Client: The target is sirohydrochlorin cobaltochelatase from Burkholderiales. What site does my minibinder face?

Target sequence: MSDGCSSLAIFDGLILLGHGARDPAWATPFERLAEAVRAARPAVAVQLAFLEFMTPGLAEAGHRLARDGCRRIVVLPLFLGTGGHVRRDVPNQIEELRRACPQVTWQLTAAVGDDDRLIETLAAIAVDHVDAHAHLAASGDTDGSRMHPGLGRPASSL

Starting binder: SSDLILLLLAMQKGEIMDAFDEFAEEQGLEGTPEAREARDRIDDAMNEYFNAVRAELEAEEAQ

Predicted complex (target, then binder):
């Protein structure tokens, strides 16, 4: 009954890392994302952080979560592309946090743009629209009432 | 959704600013007044676009 007693590591802190902007209005969509994560996982301490212009920065966010008692903190960079000189500095800041807060396990994920689930989600959305338009484009609804597997072959390639 | 569109715009702005900074560094212009002014103009233009998109989305959500 008490098997699976969480030999798996559970993160109790999450840093959502954005680029930042001079106009504070740019933080709003990240704040809404943070609220959505908190609603889905109330036990996780979620902190926004920014590379420039806005506060807190990554170091301050990390120290705050550590001070609040987080033991396992994951950092998710909210970046779409690869490259950019600022992304090269993020691993260095994580290493400094590891040295300053040795009681915390720090993990840096790939940027959200590199997560395969993003592409898979977009592909699923695209497939849904192809299927919906194919259904709407079918003139006769009598033949469409039977379930044909079709295996989702898109007609566009033919 | 409105939240997704704004989130994607905010992330794309970060990519644009990173590309500018990389270009300025490669040209030896990092930290110059000219590069800072150009960077600020890009930031201002992106902010105007963001606010226009947000206003349009809010108007659609009103009905």
């Amino acid at each position: 009954m008490s098997d699976g007693c969480s030999s798996l590591a559970i993160f109790d802190g999450l840093i959502l890392l954005g680029h930042g902007a001079r106009d504070p209005a740019w933080a709003t969509p990240f704040e809404r994302l943070a609220e959505a994560v908190r609603a889905a996982r109330p036990a996780v301490a979620v902190q926004l952080a920014f590379l420039e212009f806005m506060t807190p920065g990554l170091a301050e966010a990390g120290h705050r979560l550590a001070r609040d008692g987080c033991r396992r903190i994951v950092v998710l960079p909210l970046f779409l592309g690869t490259g950019g000189h600022v992304r090269r500095d993020v691993p260095n800041q994580i290493e400094e946090l590891r040295r300053a807060c040795p009681q915390v396990t720090w993990q840096l994920t790939a940027a959200v743009g590199d997560d395969d689930r993003l592409i898979e989600t977009l592909a699923a959305i695209a497939v849904d629209h192809v299927d919906a338009h194919a259904h709407l484009a079918a003139s006769g609804d009598t033949d469409g009432s039977r379930m044909h597997p079709g295996l989702g072959r898109p007609a566009s390639s033919l | 959704s409105s939240d997704l569109i704004l989130l994607l715009l905010a992330m794309q702005k970060g990519e644009i600013m990173d590309a500018f900074d990389e270009f300025a560094e490669e040209q030896g212009l990092e930290g110059t007044p000219e590069a800072r002014e150009a960077r600020d103009r890009i930031d201002d233009a992106m902010n105007e676009y963001f606010n226009a998109v947000r206003a349009e989305l809010e108007a659609e959500e009103a009905q």

Consultant: The site combines a hydrophobic surface, formed by target W26, P29, F30, L78 and L80, with polar loop residues such as H19, R22 and D23. The binder meets it with two helices. All structures and effects on binding here are computed rather than measured, and come from a model's assessment of the predicted interface.

Client: What happens in the first trial, L7V in binder helix 1?

Consultant: It is predicted to be neutral. Valine lies against target P29 and F30 just as leucine does, so a shorter hydrophobic side chain seems sufficient. The starting design stays.

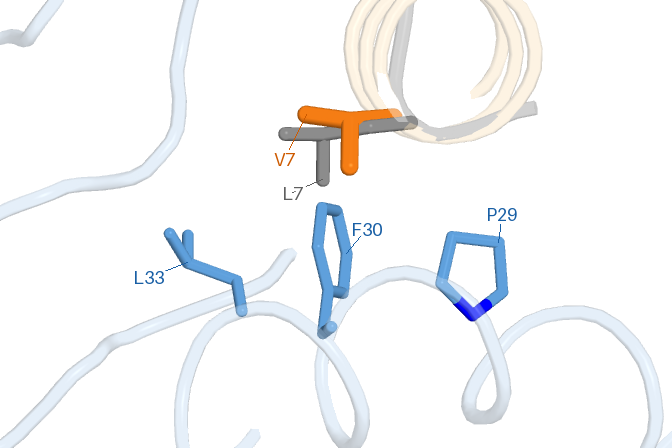
L7V near target P29, F30 and L33, with the old side chain gray, the new one orange and target residues blue. Here and below, any dashes link polar atoms that lie close in one sampled model; the description keeps to bonds found in a majority of the models.

Client: And D43A, in helix 2?

Consultant: Predicted binding is reduced, so D43 stays. Aspartate rests against target R22, which alanine hardly reaches, and binder K13 also loses contact with target A21. Removing a negative charge beside that arginine probably contributes.

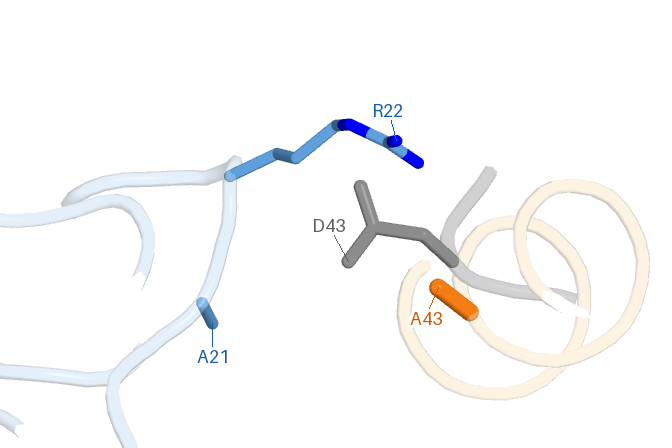
D43A with target A21 and R22.

Client: What about K13F, in helix 1?

Consultant: It is inferior by the score and is dropped. Phenylalanine touches target A21 and W26, as lysine does. Elsewhere, binder M11 gains target F79 while binder D21 loses target H85. These contacts don't clearly explain the decline.

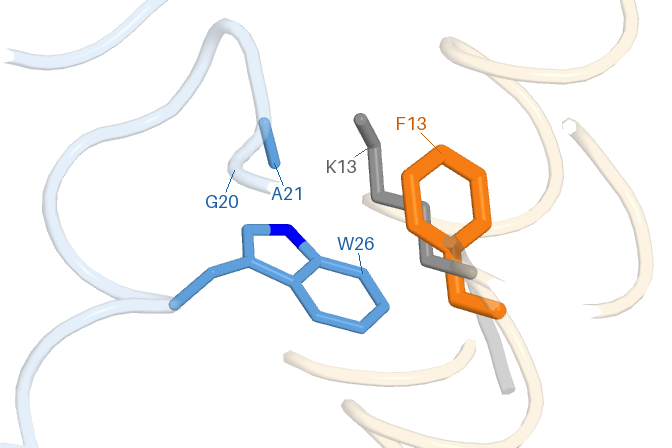
K13F with target G20, A21 and W26.

Client: How does F50I fare in helix 2?

Consultant: It is predicted to impair binding severely. F50 spreads its ring across target A25, W26 and P29, whereas the isoleucine variant cannot be placed reliably on the target. A smaller, branched side chain may be unable to cover that surface. F50 stays.

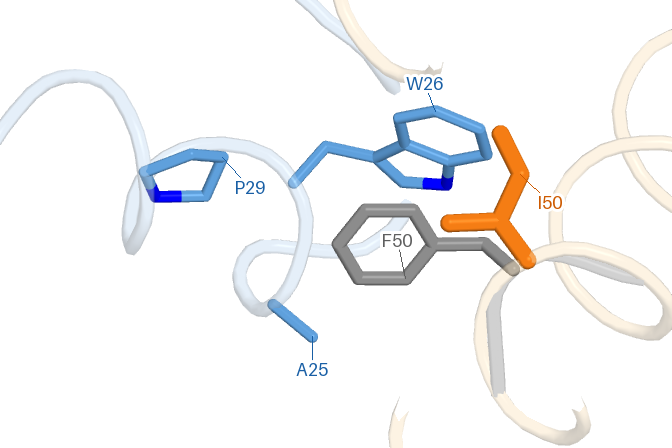
F50I laid onto the earlier design's pose, with target A25, W26 and P29.

Client: And M11Y, in helix 1?

Consultant: This is expected to be a much weaker binder, so M11 is retained. Flexible methionine fits among target F30, L78 and L80, where a rigid ring with a polar hydroxyl may not. The variant's binding position is too uncertain to confirm that.

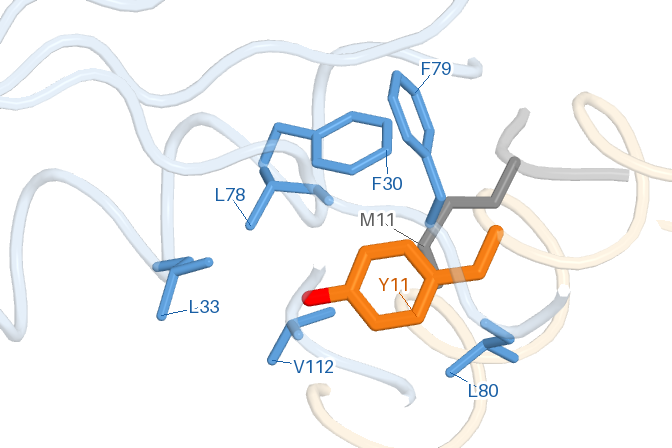
M11Y with target F30, L78, L80 and their neighbors.

Client: What does G14F do in the same helix?

Consultant: Predicted binding is greatly reduced, and glycine stays. G14 only grazes target H19, and with phenylalanine no dependable complex emerges. Having no side chain may let the helix approach more closely than a bulky ring allows.

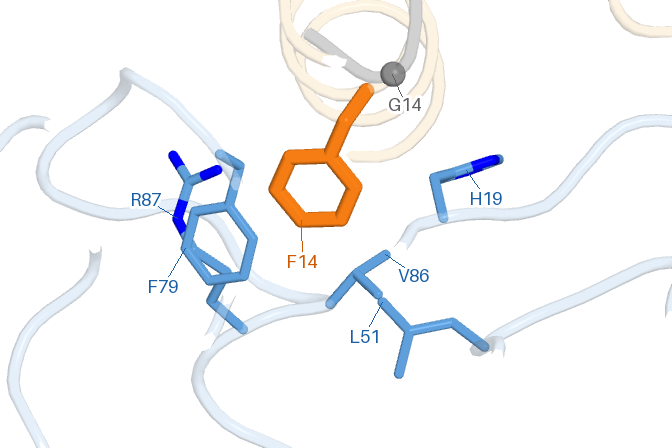
G14F with target H19, L51, F79, V86 and R87.

Client: What about N47T, in helix 2?

Consultant: It is predicted to be beneficial. Threonine preserves asparagine's hydrogen bond to target W26 and adds close contact with W26 and D23, plausibly because it offers a methyl group alongside its hydroxyl. Binder L8, K13 and D21 lose contact with target L80, A21 and H85, respectively, yet this becomes the best design so far and the base for the next substitution.

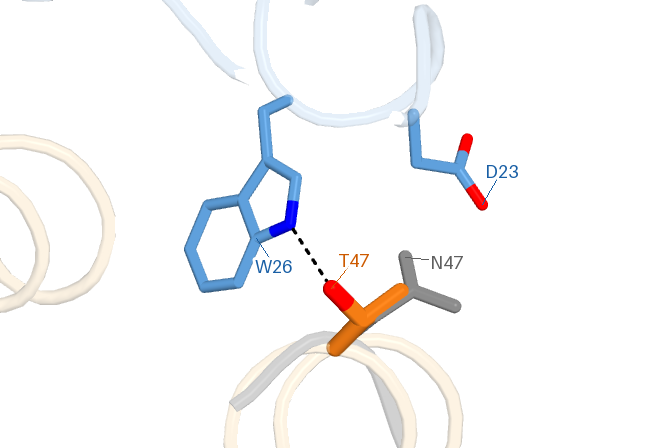
N47T with target D23 and W26.

Client: And L9P, in helix 1?

Consultant: It is far inferior by the score and is discarded. L9 only brushes target W26, yet the proline variant has no reliable placement. Proline lacks the backbone NH needed for helical hydrogen bonding, so the likely cause is a disrupted helix.

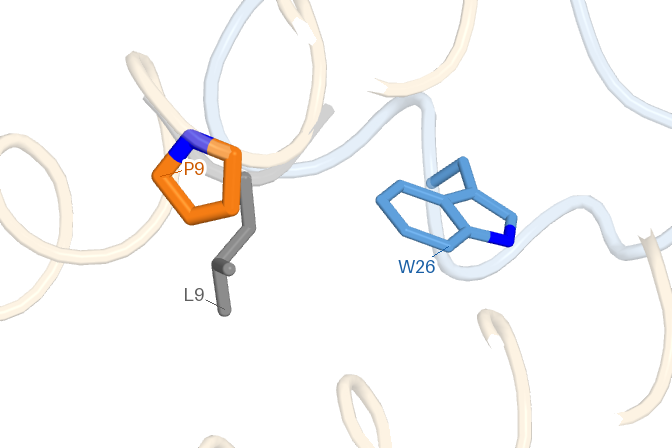
L9P with target W26.

Client: How does F50V fare?

Consultant: It is predicted to be strongly deleterious, so F50 remains. Valine keeps contact with target W26 but loses A25 and P29, and binder M46 also comes away from W26. Together with F50I, this suggests that hydrophobicity alone is insufficient and the ring's breadth matters.

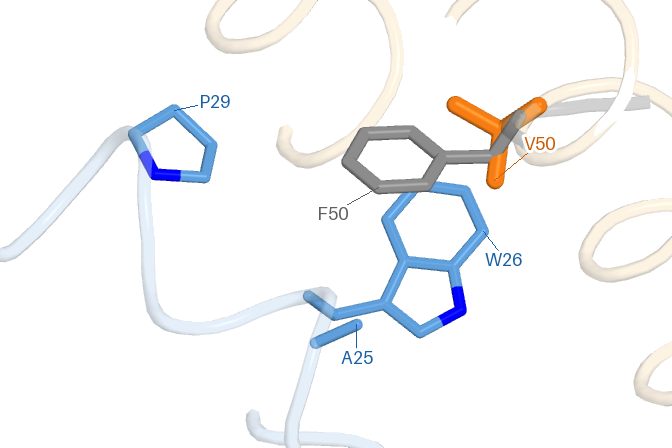
F50V with target A25, W26 and P29.

Client: What about A10R, in helix 1?

Consultant: A much weaker binder is expected, with no trustworthy arrangement on the target. Alanine tucks against target W26 and F30, where arginine is probably too long and its charge costly to bury. A10 stays.

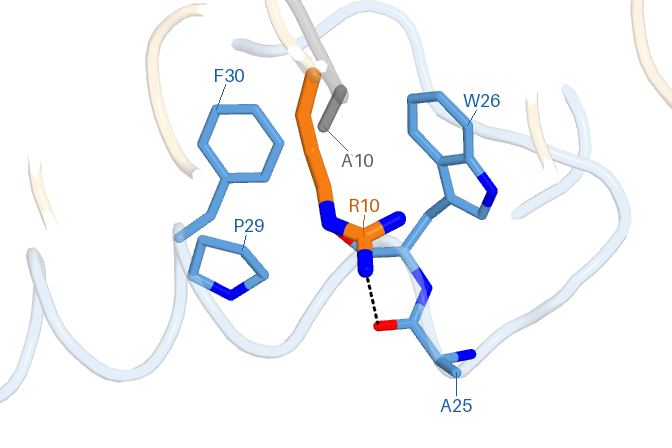
A10R with target A25, W26, P29 and F30.

Client: What does D43Y do?

Consultant: It is predicted to impair binding greatly. In the best design so far, D43 forms a salt bridge with target R22. Tyrosine still touches R22, hydrogen bonds to its backbone and reaches target F53, but gives up the charge pairing.

Contacts also shift along helix 2. Binder N51 and R54 engage target W26, and R54 pairs with target D23, while binder M46 loses W26 and T47 loses both its D23 contact and its hydrogen bond to W26. The gains apparently don't compensate, and D43 stays.

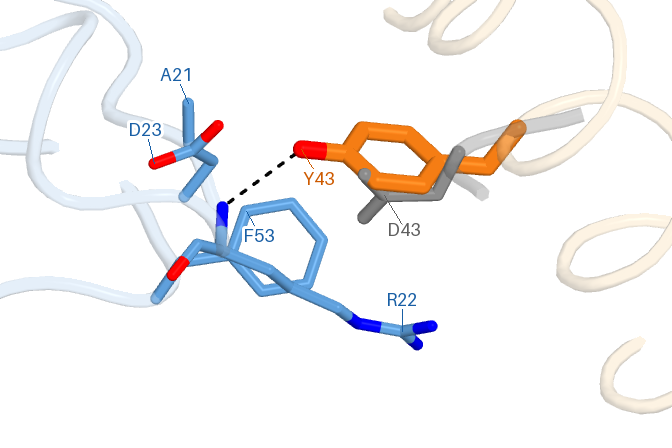
D43Y with target A21, R22, D23 and F53.

Client: And D43H?

Consultant: Predicted binding is sharply reduced, so aspartate is kept. Histidine meets target A21, R22 and F53 without the salt bridge. Binder M11 gains target F79 and binder E25 hydrogen bonds to target H85, but binder M46 and F50 lose target W26 and P29, respectively. Alanine, tyrosine and histidine all fall short, suggesting that a small acidic side chain suits this place beside R22.

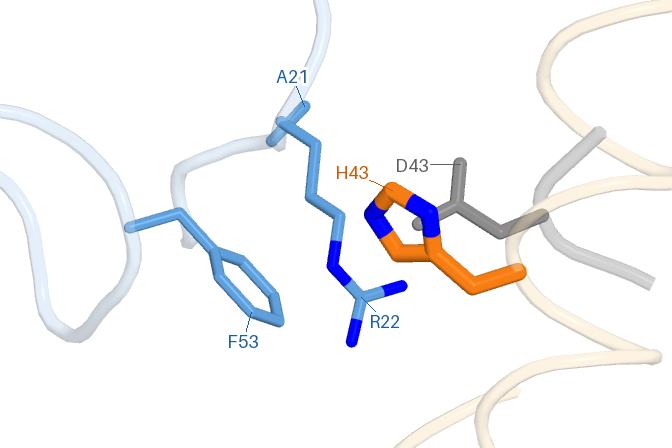
D43H with target A21, R22 and F53.

Client: How does K13R fare?

Consultant: It is predicted to improve binding. In the current design, lysine touches only target W26. Arginine keeps that contact, adds A21 and hydrogen bonds to the backbone of target G20, so its guanidinium group may tie helix 1 to this loop. The best design so far now carries K13R/N47T.

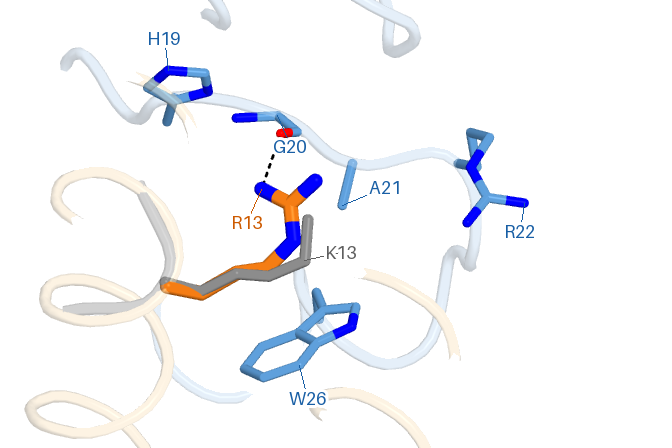
K13R with target H19, G20, A21, R22 and W26.

Client: What about R13W?

Consultant: By the score, it is far inferior, and R13 stays. Tryptophan touches target H19, G20, A21, W26 and F53, but the hydrogen bond to G20 disappears. Binder D40 loses its salt bridge to target R22, and binder E15 and T47 lose packing against target L80 and W26, although binder E25 gains a salt bridge to target R88. Taken with K13F, this suggests that a flexible, positive side chain suits the position better than an aromatic one.

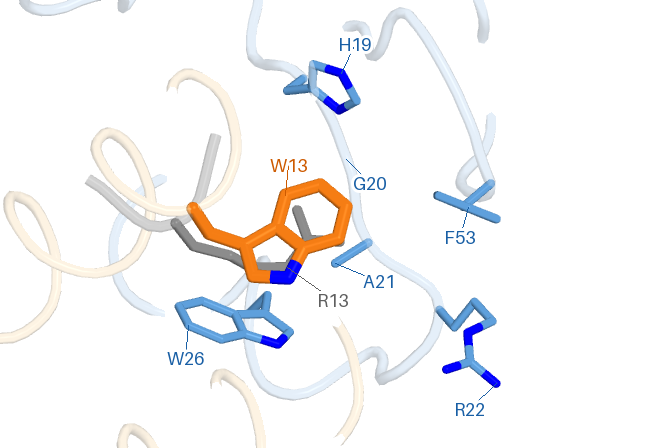
R13W with target H19, G20, A21, R22, W26 and F53.

Client: And E15L, in helix 1?

Consultant: Predicted binding is essentially unchanged, so E15 stays. Glutamate lies against target L80 and G81 and hydrogen bonds to their backbone, while leucine merely contacts G81. Those bonds may bring little net gain once the cost of removing water from a carboxylate is paid.

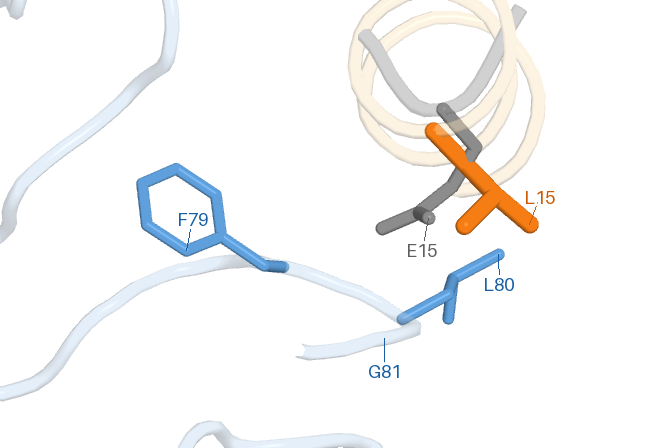
E15L with target F79, L80 and G81.

Client: What does D18T do, a turn further along?

Consultant: This substitution is predicted to be neutral. Aspartate hydrogen bonds to target H19, whereas threonine only skims H19 and H85. That bond seems dispensable, but with no advantage from the change, D18 remains.

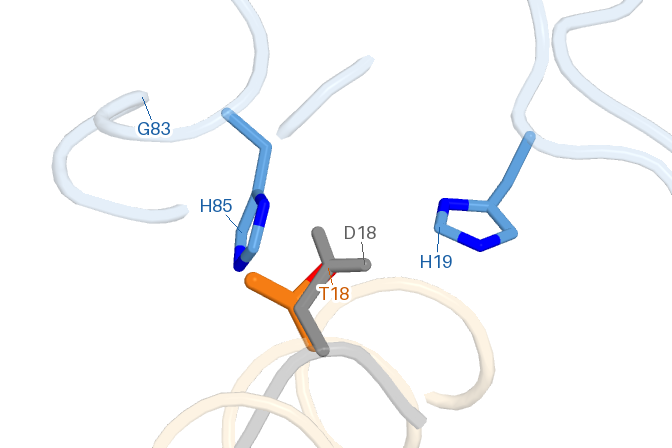
D18T with target H19, G83 and H85.

Client: How does L7R fare?

Consultant: It is predicted to be highly deleterious, and leucine is retained. Arginine still touches target P29, hydrogen bonds to its backbone and reaches L33, but loses F30. Since valine keeps F30 and is tolerated, this position appears to need a nonpolar group against that ring.

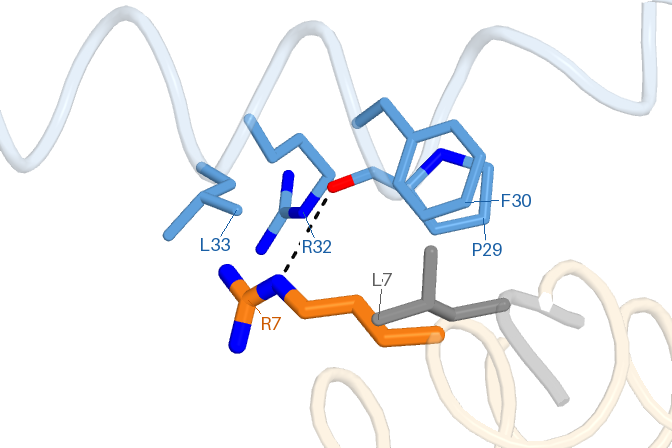
L7R with target P29, F30, R32 and L33.

Client: And D40E, in helix 2?

Consultant: Predicted binding is about the same, so D40 stays. Both acids contact target R22 and share a backbone hydrogen bond with it, but the longer glutamate lacks the salt bridge. That particular charge pair appears to matter little.

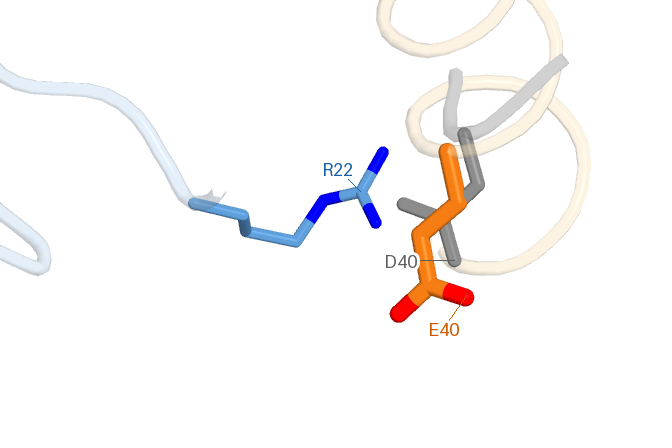
D40E with target R22.

Client: Which design is best overall?

Consultant: It is K13R/N47T, which is expected to be a much stronger binder than the start and has a confidently predicted interface.

Final sequence: SSDLILLLLAMQRGEIMDAFDEFAEEQGLEGTPEAREARDRIDDAMTEYFNAVRAELEAEEAQ

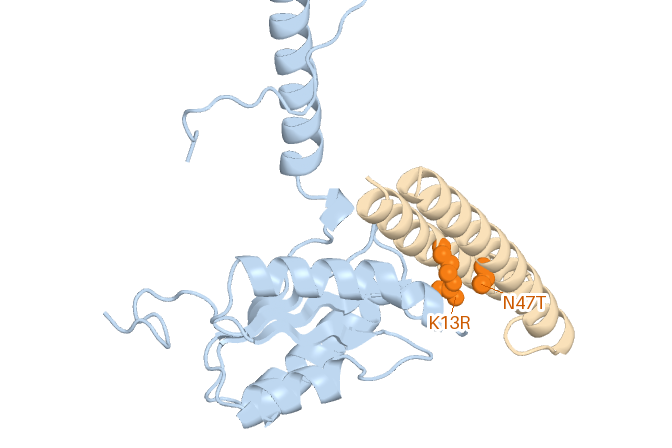
The final complex, with the target pale blue, the binder pale orange and the side chains changed by K13R/N47T as orange spheres.

Client: What does this target want from a binder?

Consultant: The predictions favor closely fitted nonpolar side chains over target W26, P29, F30, L78 and L80. On the binder, that means leucine or valine at 7, a small alanine at 10, flexible methionine at 11 and a broad phenylalanine at 50. Beside these, they favor arginine at 13 to reach the target G20 backbone, aspartate at 43 to pair with target R22, and threonine at 47 to both touch and hydrogen bond to target W26. Binder positions 15, 18 and 40 each tolerate the one alternative tried.

They disfavor arginine at 7 or 10, aromatic rings at 11, 13 or 43, a bulky replacement for G14, proline at 9, smaller branched side chains at 50 and loss of the acid at 43. New contacts are not expected to help much when they come at the cost of the nonpolar fit or the polar anchors beside it.